# Shaping a nanobody against a bacterial DUF433 protein

Our target was a bacterial DUF433 domain-containing protein, possibly just one domain of it.

Target sequence: MSRPPRILRKPGVCGGDACVRGTRIPVWTLVRMRQLGVPEAEILRSYPSLRAADLAHAWTYAEAHREQIEQAIRENEEDE

The site was largely helical and mixed hydrophobic side chains with polar and charged ones.

The starting nanobody (VHH) was: QLQLVESGGGLVQAGGSMRLSCAASRNLDLFSVGWHRQAPGKQRELVAKIEYALTYYADSVKGRFTISRDNTKNTVYLQMNSLKVEDTAVYYCAAERLGGRGDYWGQGTQVTVSS

In silico complex, binder last:
């Protein structure tokens, strides 16, 4: 049985950013938390809907789409 | 720009409960969000703060107040139980961006606890 991907990008969901399937949690937000030194355990506690496998998929996606993710982080900080 | 709007304040009898809401114009996941209060003639004090899954409470409210976040609504809540007259104050929602700059404040909502 084919499984849908864990990381999805849909218009109107998370502002069009890639996010964890079944949640509204953007991959770039998770990446930024890691950059700020937030341990994975604390990330998982912050989002009860996330599982460790979701983080692993988010990290793999971020490596494959580094420019996209870095751009999203920069845009969020520039909105300040 | 981040805009914050508090709601849920009002008059309540001592021993009662009340829930304050802080609705944000955007996602708050990368913000430290806190509730502050200022009673007449007193300095504003931090009451509760949420940052990721980490929470902080002032000793005067610990065990009675609970801060929580609903990511789907860009909203932070302060559940206040076992209210006392000394909890009477204007309550402000404030957000500070993590790893960056900027403080954002709401307009405040009055909470009045009568005996």
């Amino acid at each position: 049985m084919s499984r849908p991907p864990r990381i999805l990008r849909k218009p109107g969901v998370c502002g069009g950013d890639a996010c964890v399937r079944g949640t509204r949690i953007p991959v770039w937000t998770l990446v930024r938390m890691r950059q700020l030194g937030v341990p994975e355990a604390e990330i998982l506690r912050s989002y009860p809907s996330l599982r460790a496998a979701d983080l692993a998929h988010a990290w793999t996606y971020a490596e494959a789409h580094r420019e996209q993710i870095e751009q999203a982080i920069r845009e969020n900080e520039e909105d300040e | 720009q981040l805009q914050l709007v508090e709601s849920g304040g009002g008059l309540v009898q001592a021993g009662g409960s009340m829930r304050l809401s802080c609705a944000a114009s955007r996602n708050l996941d990368l913000f430290s969000v806190g509730w502050h209060r200022q009673a007449p003639g007193k300095q504003r004090e931090l009451v509760a703060k949420i940052e990721y899954a980490l929470t902080y409470y002032a000793d005067s409210v610990k065990g009675r107040f609970t801060i929580s976040r609903d990511n789907t609504k860009n909203t932070v809540y302060l559940q206040m139980n076992s209210l006392k007259v000394e909890d009477t104050a204007v309550y402000y929602c404030a957000a500070e961006r993590l790893g960056g700059r900027g403080d954002y404040w709401g307009q405040g909502t009055q909470v009045t606890v009568s005996s």

All structures and binding effects here were computed, not measured in a laboratory. Numbering is sequential along each chain rather than by an antibody scheme.

Let's get our bearings. In the binder's first recognition loop, CDR1, Asp29 met target Tyr47, and Leu30 lay against target Trp28, Arg32 and Met33. CDR2 reached from target Met33 to Ser46, while CDR3 engaged target Asn76 and Glu80.

## 1. F31Y

We begin with F31Y in CDR1, which underperformed the starting design in silico. Phe31 had only grazed target Glu80, and the variant could not be placed reliably, so the contacts left the cost of one added hydroxyl unexplained. The starting design remained our baseline, the best so far.

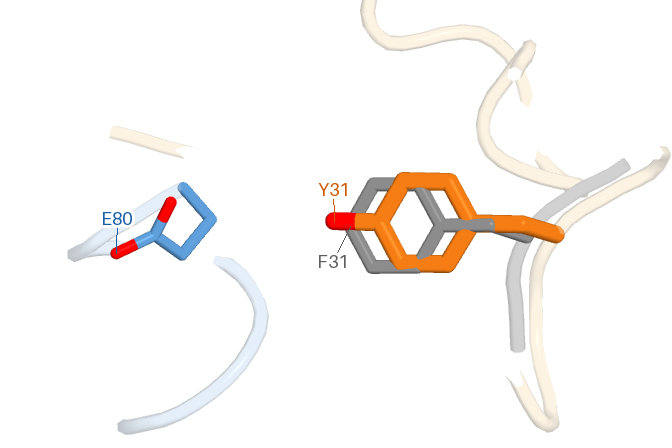
F31Y is shown near target Glu80, with the old side chain gray, the new one orange and the target residue blue. Here and below, any dashes link polar atoms that lie close in one sampled model; the discussion ignores those that don't recur across predictions.

## 2. R26H and R101N

Together, R26H and R101N were about level with the baseline by the score and were not kept. In CDR1, Arg26 had brushed target Asn76, Asp79 and Glu80, while histidine brushed only Asp79. In CDR3, position 101 stayed marginally in touch with target Glu80. Despite their acidic neighbours, neither arginine seemed essential.

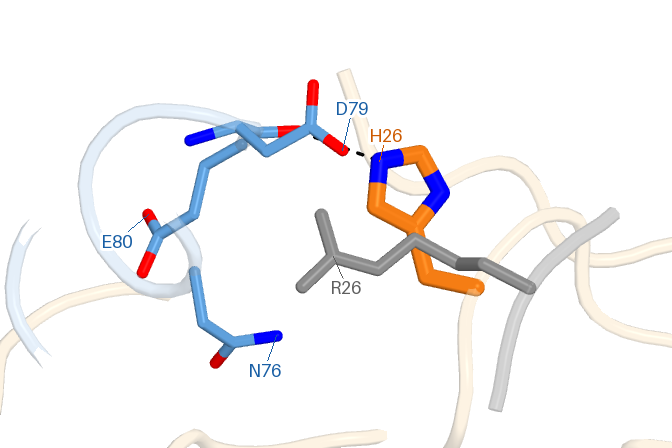
R26H is shown with target Asn76, Asp79 and Glu80.

## 3. G99R

The CDR3 replacement G99R was predicted to leave the complex about as stable as before. Glycine had skimmed target Leu36, whereas arginine rested against both Leu36 and Arg32. Elsewhere, binder Asp29 gained contact with target Thr29, and binder Asn71 hydrogen-bonded to the backbone of target Ser46. Repulsion between the two arginines may have cancelled these gains, and the baseline stood.

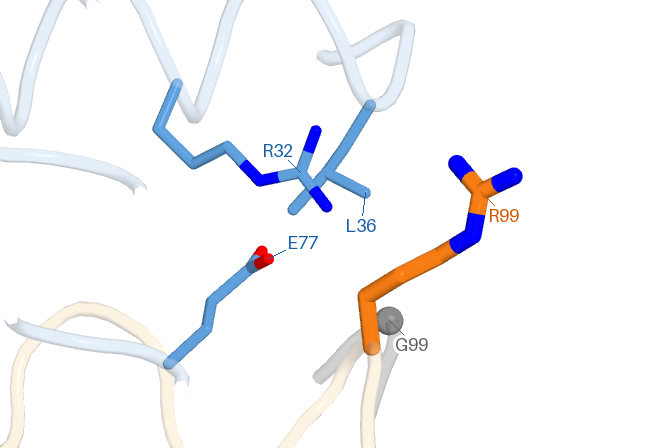
G99R appears with target Arg32, Leu36 and Glu77.

## 4. R26I and F31Y

Pairing R26I with F31Y gave a design expected to be a weaker binder than the baseline. Both CDR1 residues had been at the fringe of the target's acidic tail, and no dependable pose emerged. Since F31Y had already lost ground alone, we could not assign any blame to isoleucine.

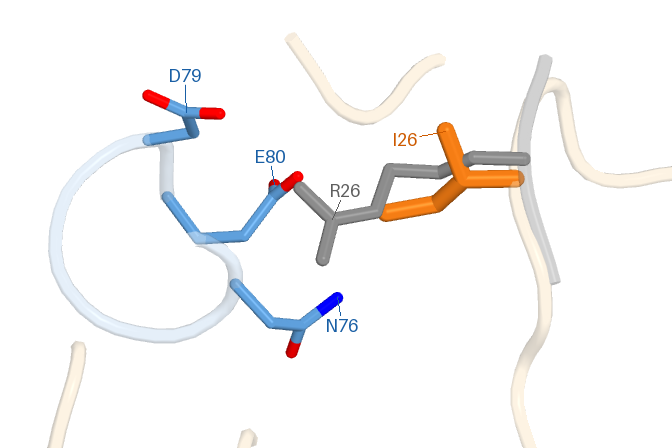
R26I is drawn beside target Asn76, Asp79 and Glu80.

## 5. L30A

Next, L30A was predicted to destabilize the complex. This CDR1 leucine had nestled against target Trp28, Arg32 and Met33, where a ring, an arginine's hydrocarbon stem and a methionine offered nonpolar surface. The variant's placement was uncertain, but alanine was probably too short to cover that patch.

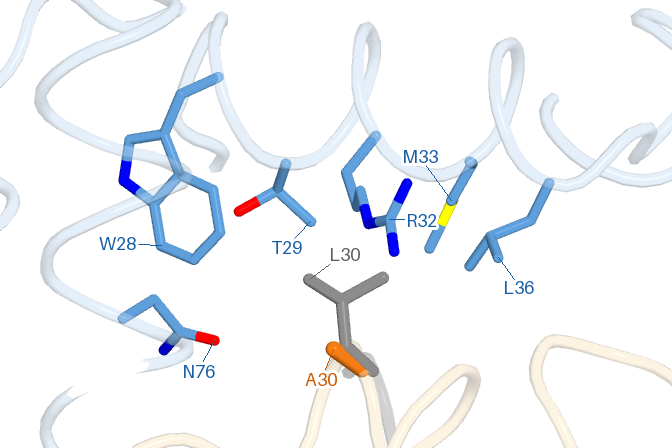
L30A is laid onto the earlier pose, among target residues including Trp28, Arg32 and Met33.

## 6. A53G

In CDR2, A53G was inferior to the baseline by the score. Ala53 had leaned on target Arg45 and Ser46, with its backbone hydrogen-bonded to Ser46. Glycine gave no clear binding geometry. Removing the methyl group may have both sacrificed a close fit and loosened the loop.

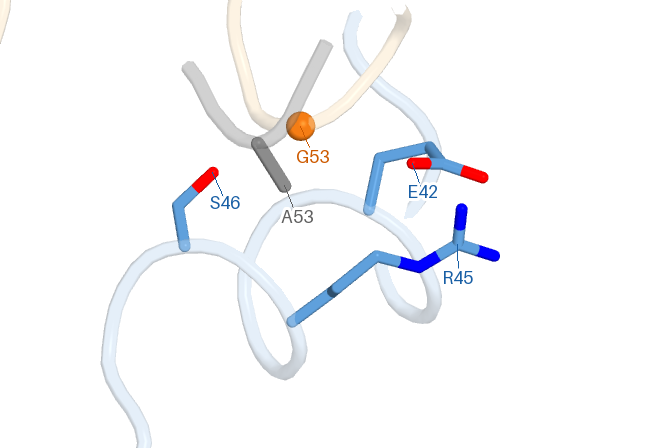
A53G is shown with target Glu42, Arg45 and Ser46.

## 7. Y104N

Y104N performed about like the baseline in silico and was not carried forward. Tyr104, in CDR3, had made only glancing contact with target Glu80, which suggested that its ring contributed little. Where the asparagine sat remained uncertain.

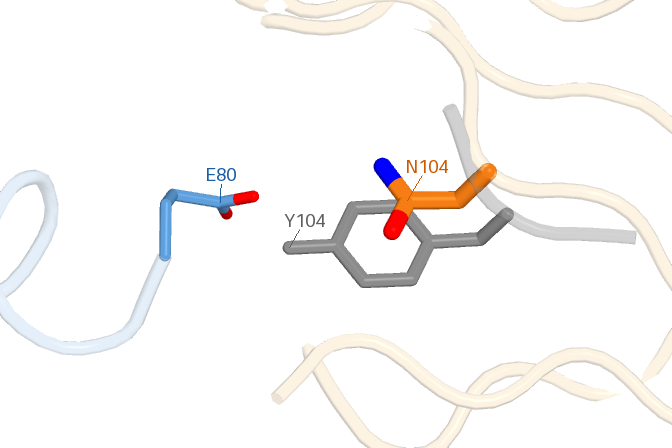
Y104N appears beside target Glu80.

## 8. L30E and F31Y

The neighbouring CDR1 replacements L30E and F31Y underperformed the baseline in silico. No reliable pose was found, but glutamate would have brought a charge to leucine's place beside target Trp28 and Met33, a plausible penalty even with Arg32 nearby. Remember, though, that F31Y was unfavorable alone, so the effects could not be separated.

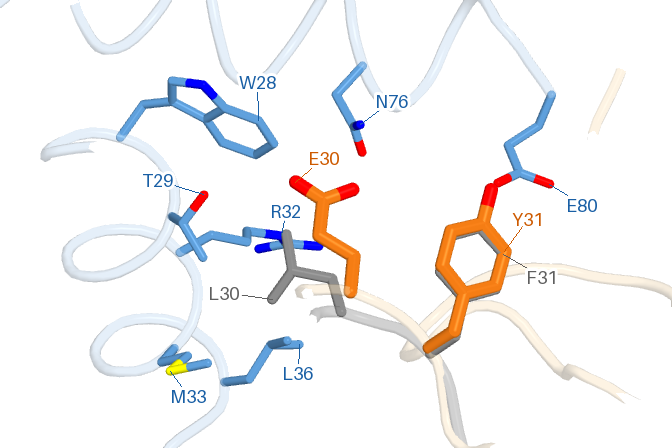
L30E and F31Y are laid onto the earlier pose, near target residues including Trp28, Arg32, Met33 and Glu80.

## 9. L98V

L98V was superior by the score and became the new baseline. At this CDR3 position, leucine and valine alike only brushed target Leu36, although binder Tyr52 gained contact with target Glu42. The shorter, beta-branched valine may have adjusted how the loops settled, but its own contacts did not explain the gain.

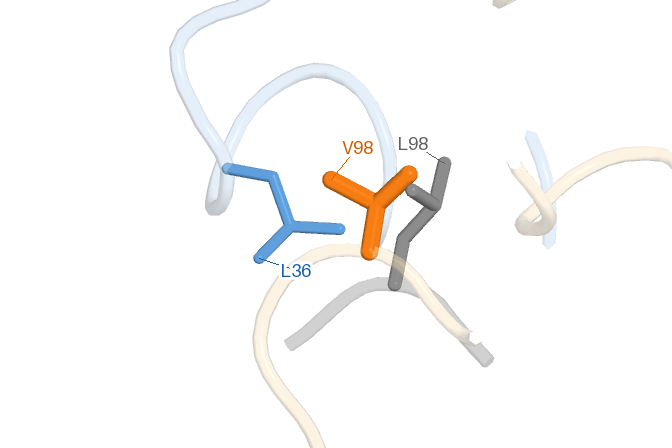
L98V is drawn with target Leu36.

## 10. R26N and D29R

With Val98 in place, R26N and D29R were predicted to destabilize the complex severely. In CDR1, Arg26 had been peripheral, but Asp29 had lain against target Thr29 and Tyr47 and hydrogen-bonded to the tyrosine. Exchanging that short acceptor for a long, positive side chain seemed the likelier cause, though neither replacement was tried alone and the pose was unresolved.

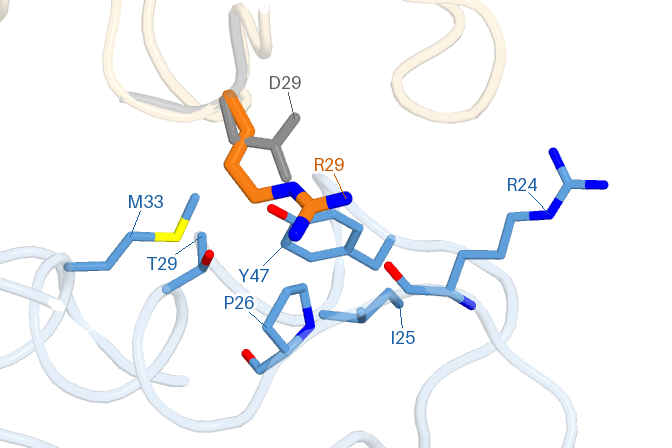
D29R is laid onto the earlier pose, with target residues including Arg24, Thr29 and Tyr47.

## 11. E51Y

The E51Y design was expected to be a much weaker binder than the baseline. Glu51, in CDR2, had scarcely reached target Glu42, and the variant had no trustworthy pose. Perhaps the bulky ring disturbed the neighbouring loops, but the contacts could not account for so large a loss.

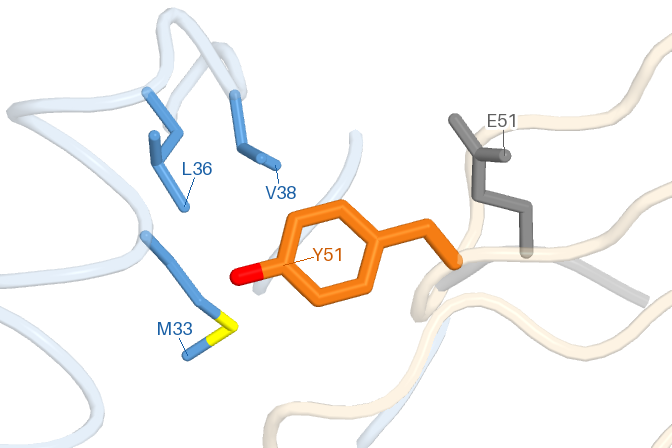
E51Y is shown with target Met33, Leu36 and Val38.

## 12. D29F

Back in CDR1, D29F was inferior to the baseline by the score. Its geometry was uncertain, but a phenylalanine side chain could not have reproduced aspartate's hydrogen bond to target Tyr47. Like the earlier arginine, it was larger and offered no acceptor, suggesting a preference for a compact polar partner here.

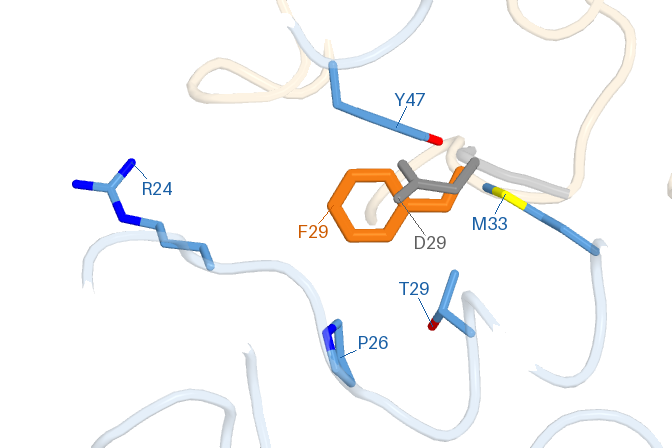
D29F appears among target residues including Thr29, Met33 and Tyr47.

## 13. R97F

R97F underperformed the baseline by a wide margin in silico. From CDR3, Arg97 had hydrogen-bonded to target Asn76 and formed a salt bridge with Glu80. The variant could not be positioned with confidence, and the likely problem was that a neutral ring could supply neither interaction.

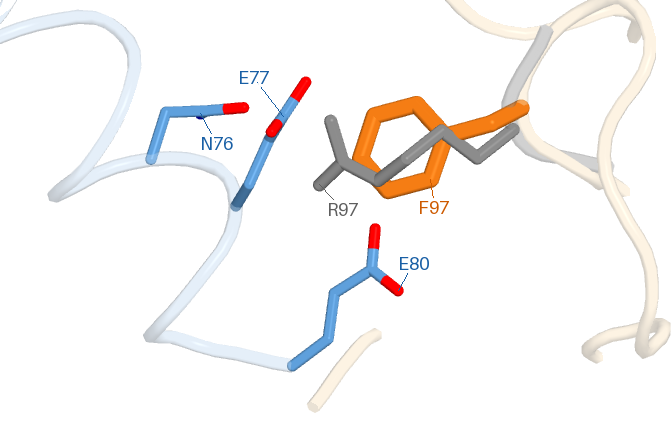
R97F is laid onto the earlier pose beside target Asn76, Glu77 and Glu80.

## 14. Y52F and E96S

Y52F and E96S together were predicted to stabilize the complex, and both joined Val98 in the baseline. In CDR2, Phe52 kept tyrosine's contacts with target Met33, Val38 and Glu42. In CDR3, neither Glu96 nor Ser96 touched the target consistently. Shedding a hydroxyl may have suited the partly hydrophobic patch, or shedding a negative charge may have suited the acidic site. This trial could not tell us which mattered.

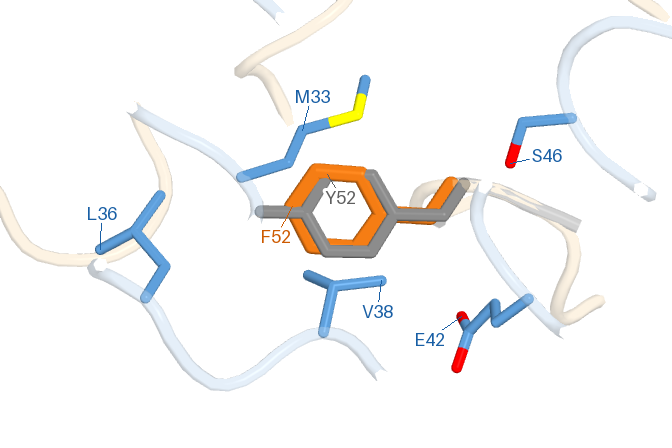
Y52F is drawn with target residues including Met33, Val38 and Glu42.

## 15. A53E

A53E was far inferior to this new baseline by the score. Alanine had fitted against target Glu42, Arg45 and Ser46. With glutamate, the binder shifted: residue 53 still made a backbone hydrogen bond to target Ser46, but now lay against Tyr47 and Pro48 and hydrogen-bonded to Ser49.

Notice what happened in CDR1. Binder Arg26 gained target Glu77 as a partner and binder Asn27 gained Trp28, but Asp29 lost its hold on target Tyr47, and Leu30 lost target Met33. The new contacts apparently did not repay those losses.

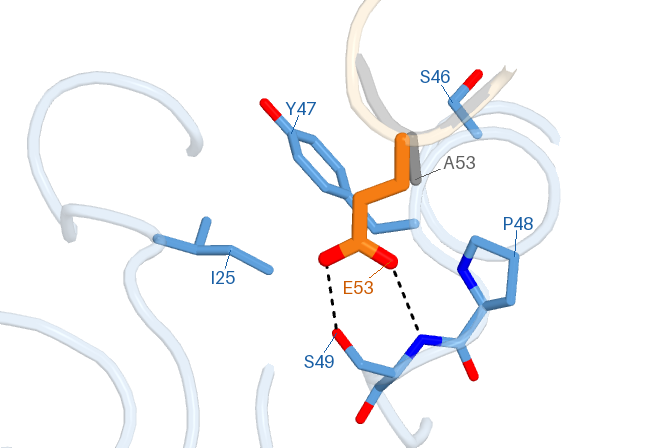
A53E is shown near target Ser46, Tyr47, Pro48 and Ser49, with the old binder laid onto the new pose.

## 16. F52L and R97K

Combining F52L with R97K was expected to give a far weaker binder than the baseline. Phe52 had covered target Met33, Val38 and Glu42, while Arg97 had engaged target Asn76, Glu77 and Glu80. Leucine kept hydrophobicity without the flat ring, and lysine kept charge without arginine's forked hydrogen-bonding group. Either loss might have mattered, and no convincing pose helped us choose.

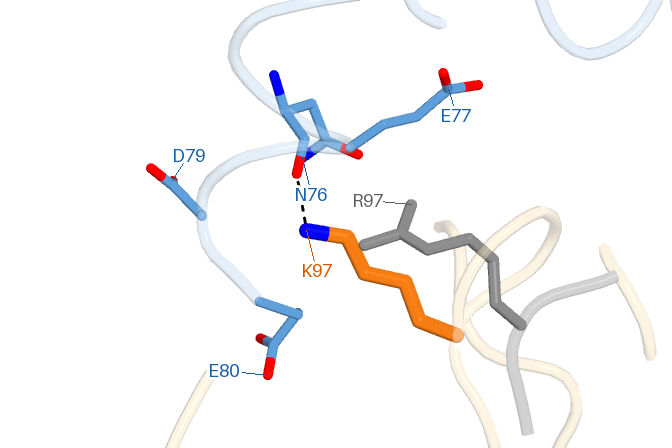
R97K appears with target Asn76, Glu77, Asp79 and Glu80.

## 17. L54S

L54S outperformed the baseline in silico and was kept. In CDR2, leucine had simply rested against target Glu42, whereas serine hydrogen-bonded to it through both backbone and side chain. A small donor probably suited that carboxylate better than a hydrocarbon did.

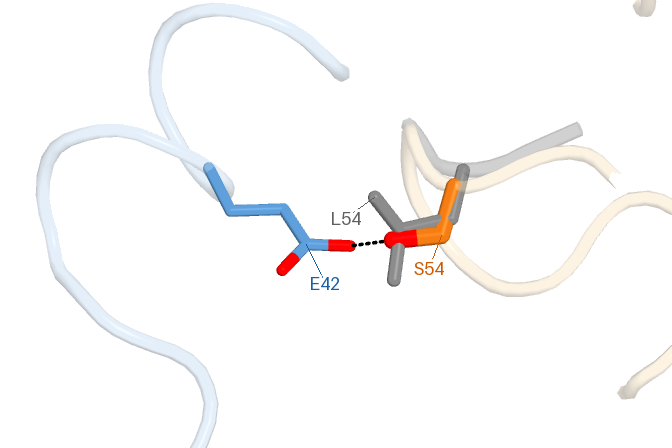
L54S is shown beside target Glu42.

## What this target wants from a binder

The best design overall carried Y52F, L54S, E96S and L98V. It was far superior to the start by the score, although its interface was predicted with only moderate confidence.

Final sequence: QLQLVESGGGLVQAGGSMRLSCAASRNLDLFSVGWHRQAPGKQRELVAKIEFASTYYADSVKGRFTISRDNTKNTVYLQMNSLKVEDTAVYYCAASRVGGRGDYWGQGTQVTVSS

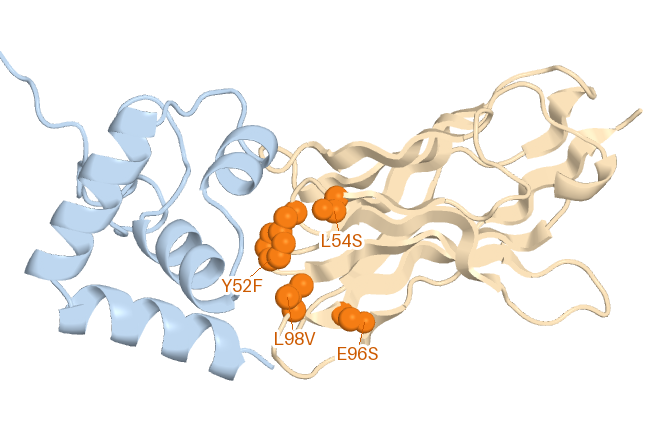
The final complex is shown with the target pale blue, the binder pale orange and the side chains from Y52F, L54S, E96S and L98V as orange spheres.

So what should we take away? The predictions favored hydrophobic cover around target Met33, with binder Leu30 extending toward Trp28 and an aromatic ring at binder position 52 toward Val38. Binder Val98 also rested against target Leu36 in the final model.

Around that core, they favored matched polar partners: a short acceptor at binder position 29 for target Tyr47, a small donor at 54 for target Glu42, and arginine at 97 for target Asn76 and Glu80. At binder position 53, alanine seemed to balance compactness and stiffness, with its backbone finally hydrogen-bonded to target Glu42 and Ser46.

On the binder, the predictions argued against shrinking Leu30, putting bulk at 29, using glycine or glutamate at 53, or giving up Arg97. They also disfavored tyrosine at 31 and 51, a reminder that a position with little target contact was not necessarily free to change.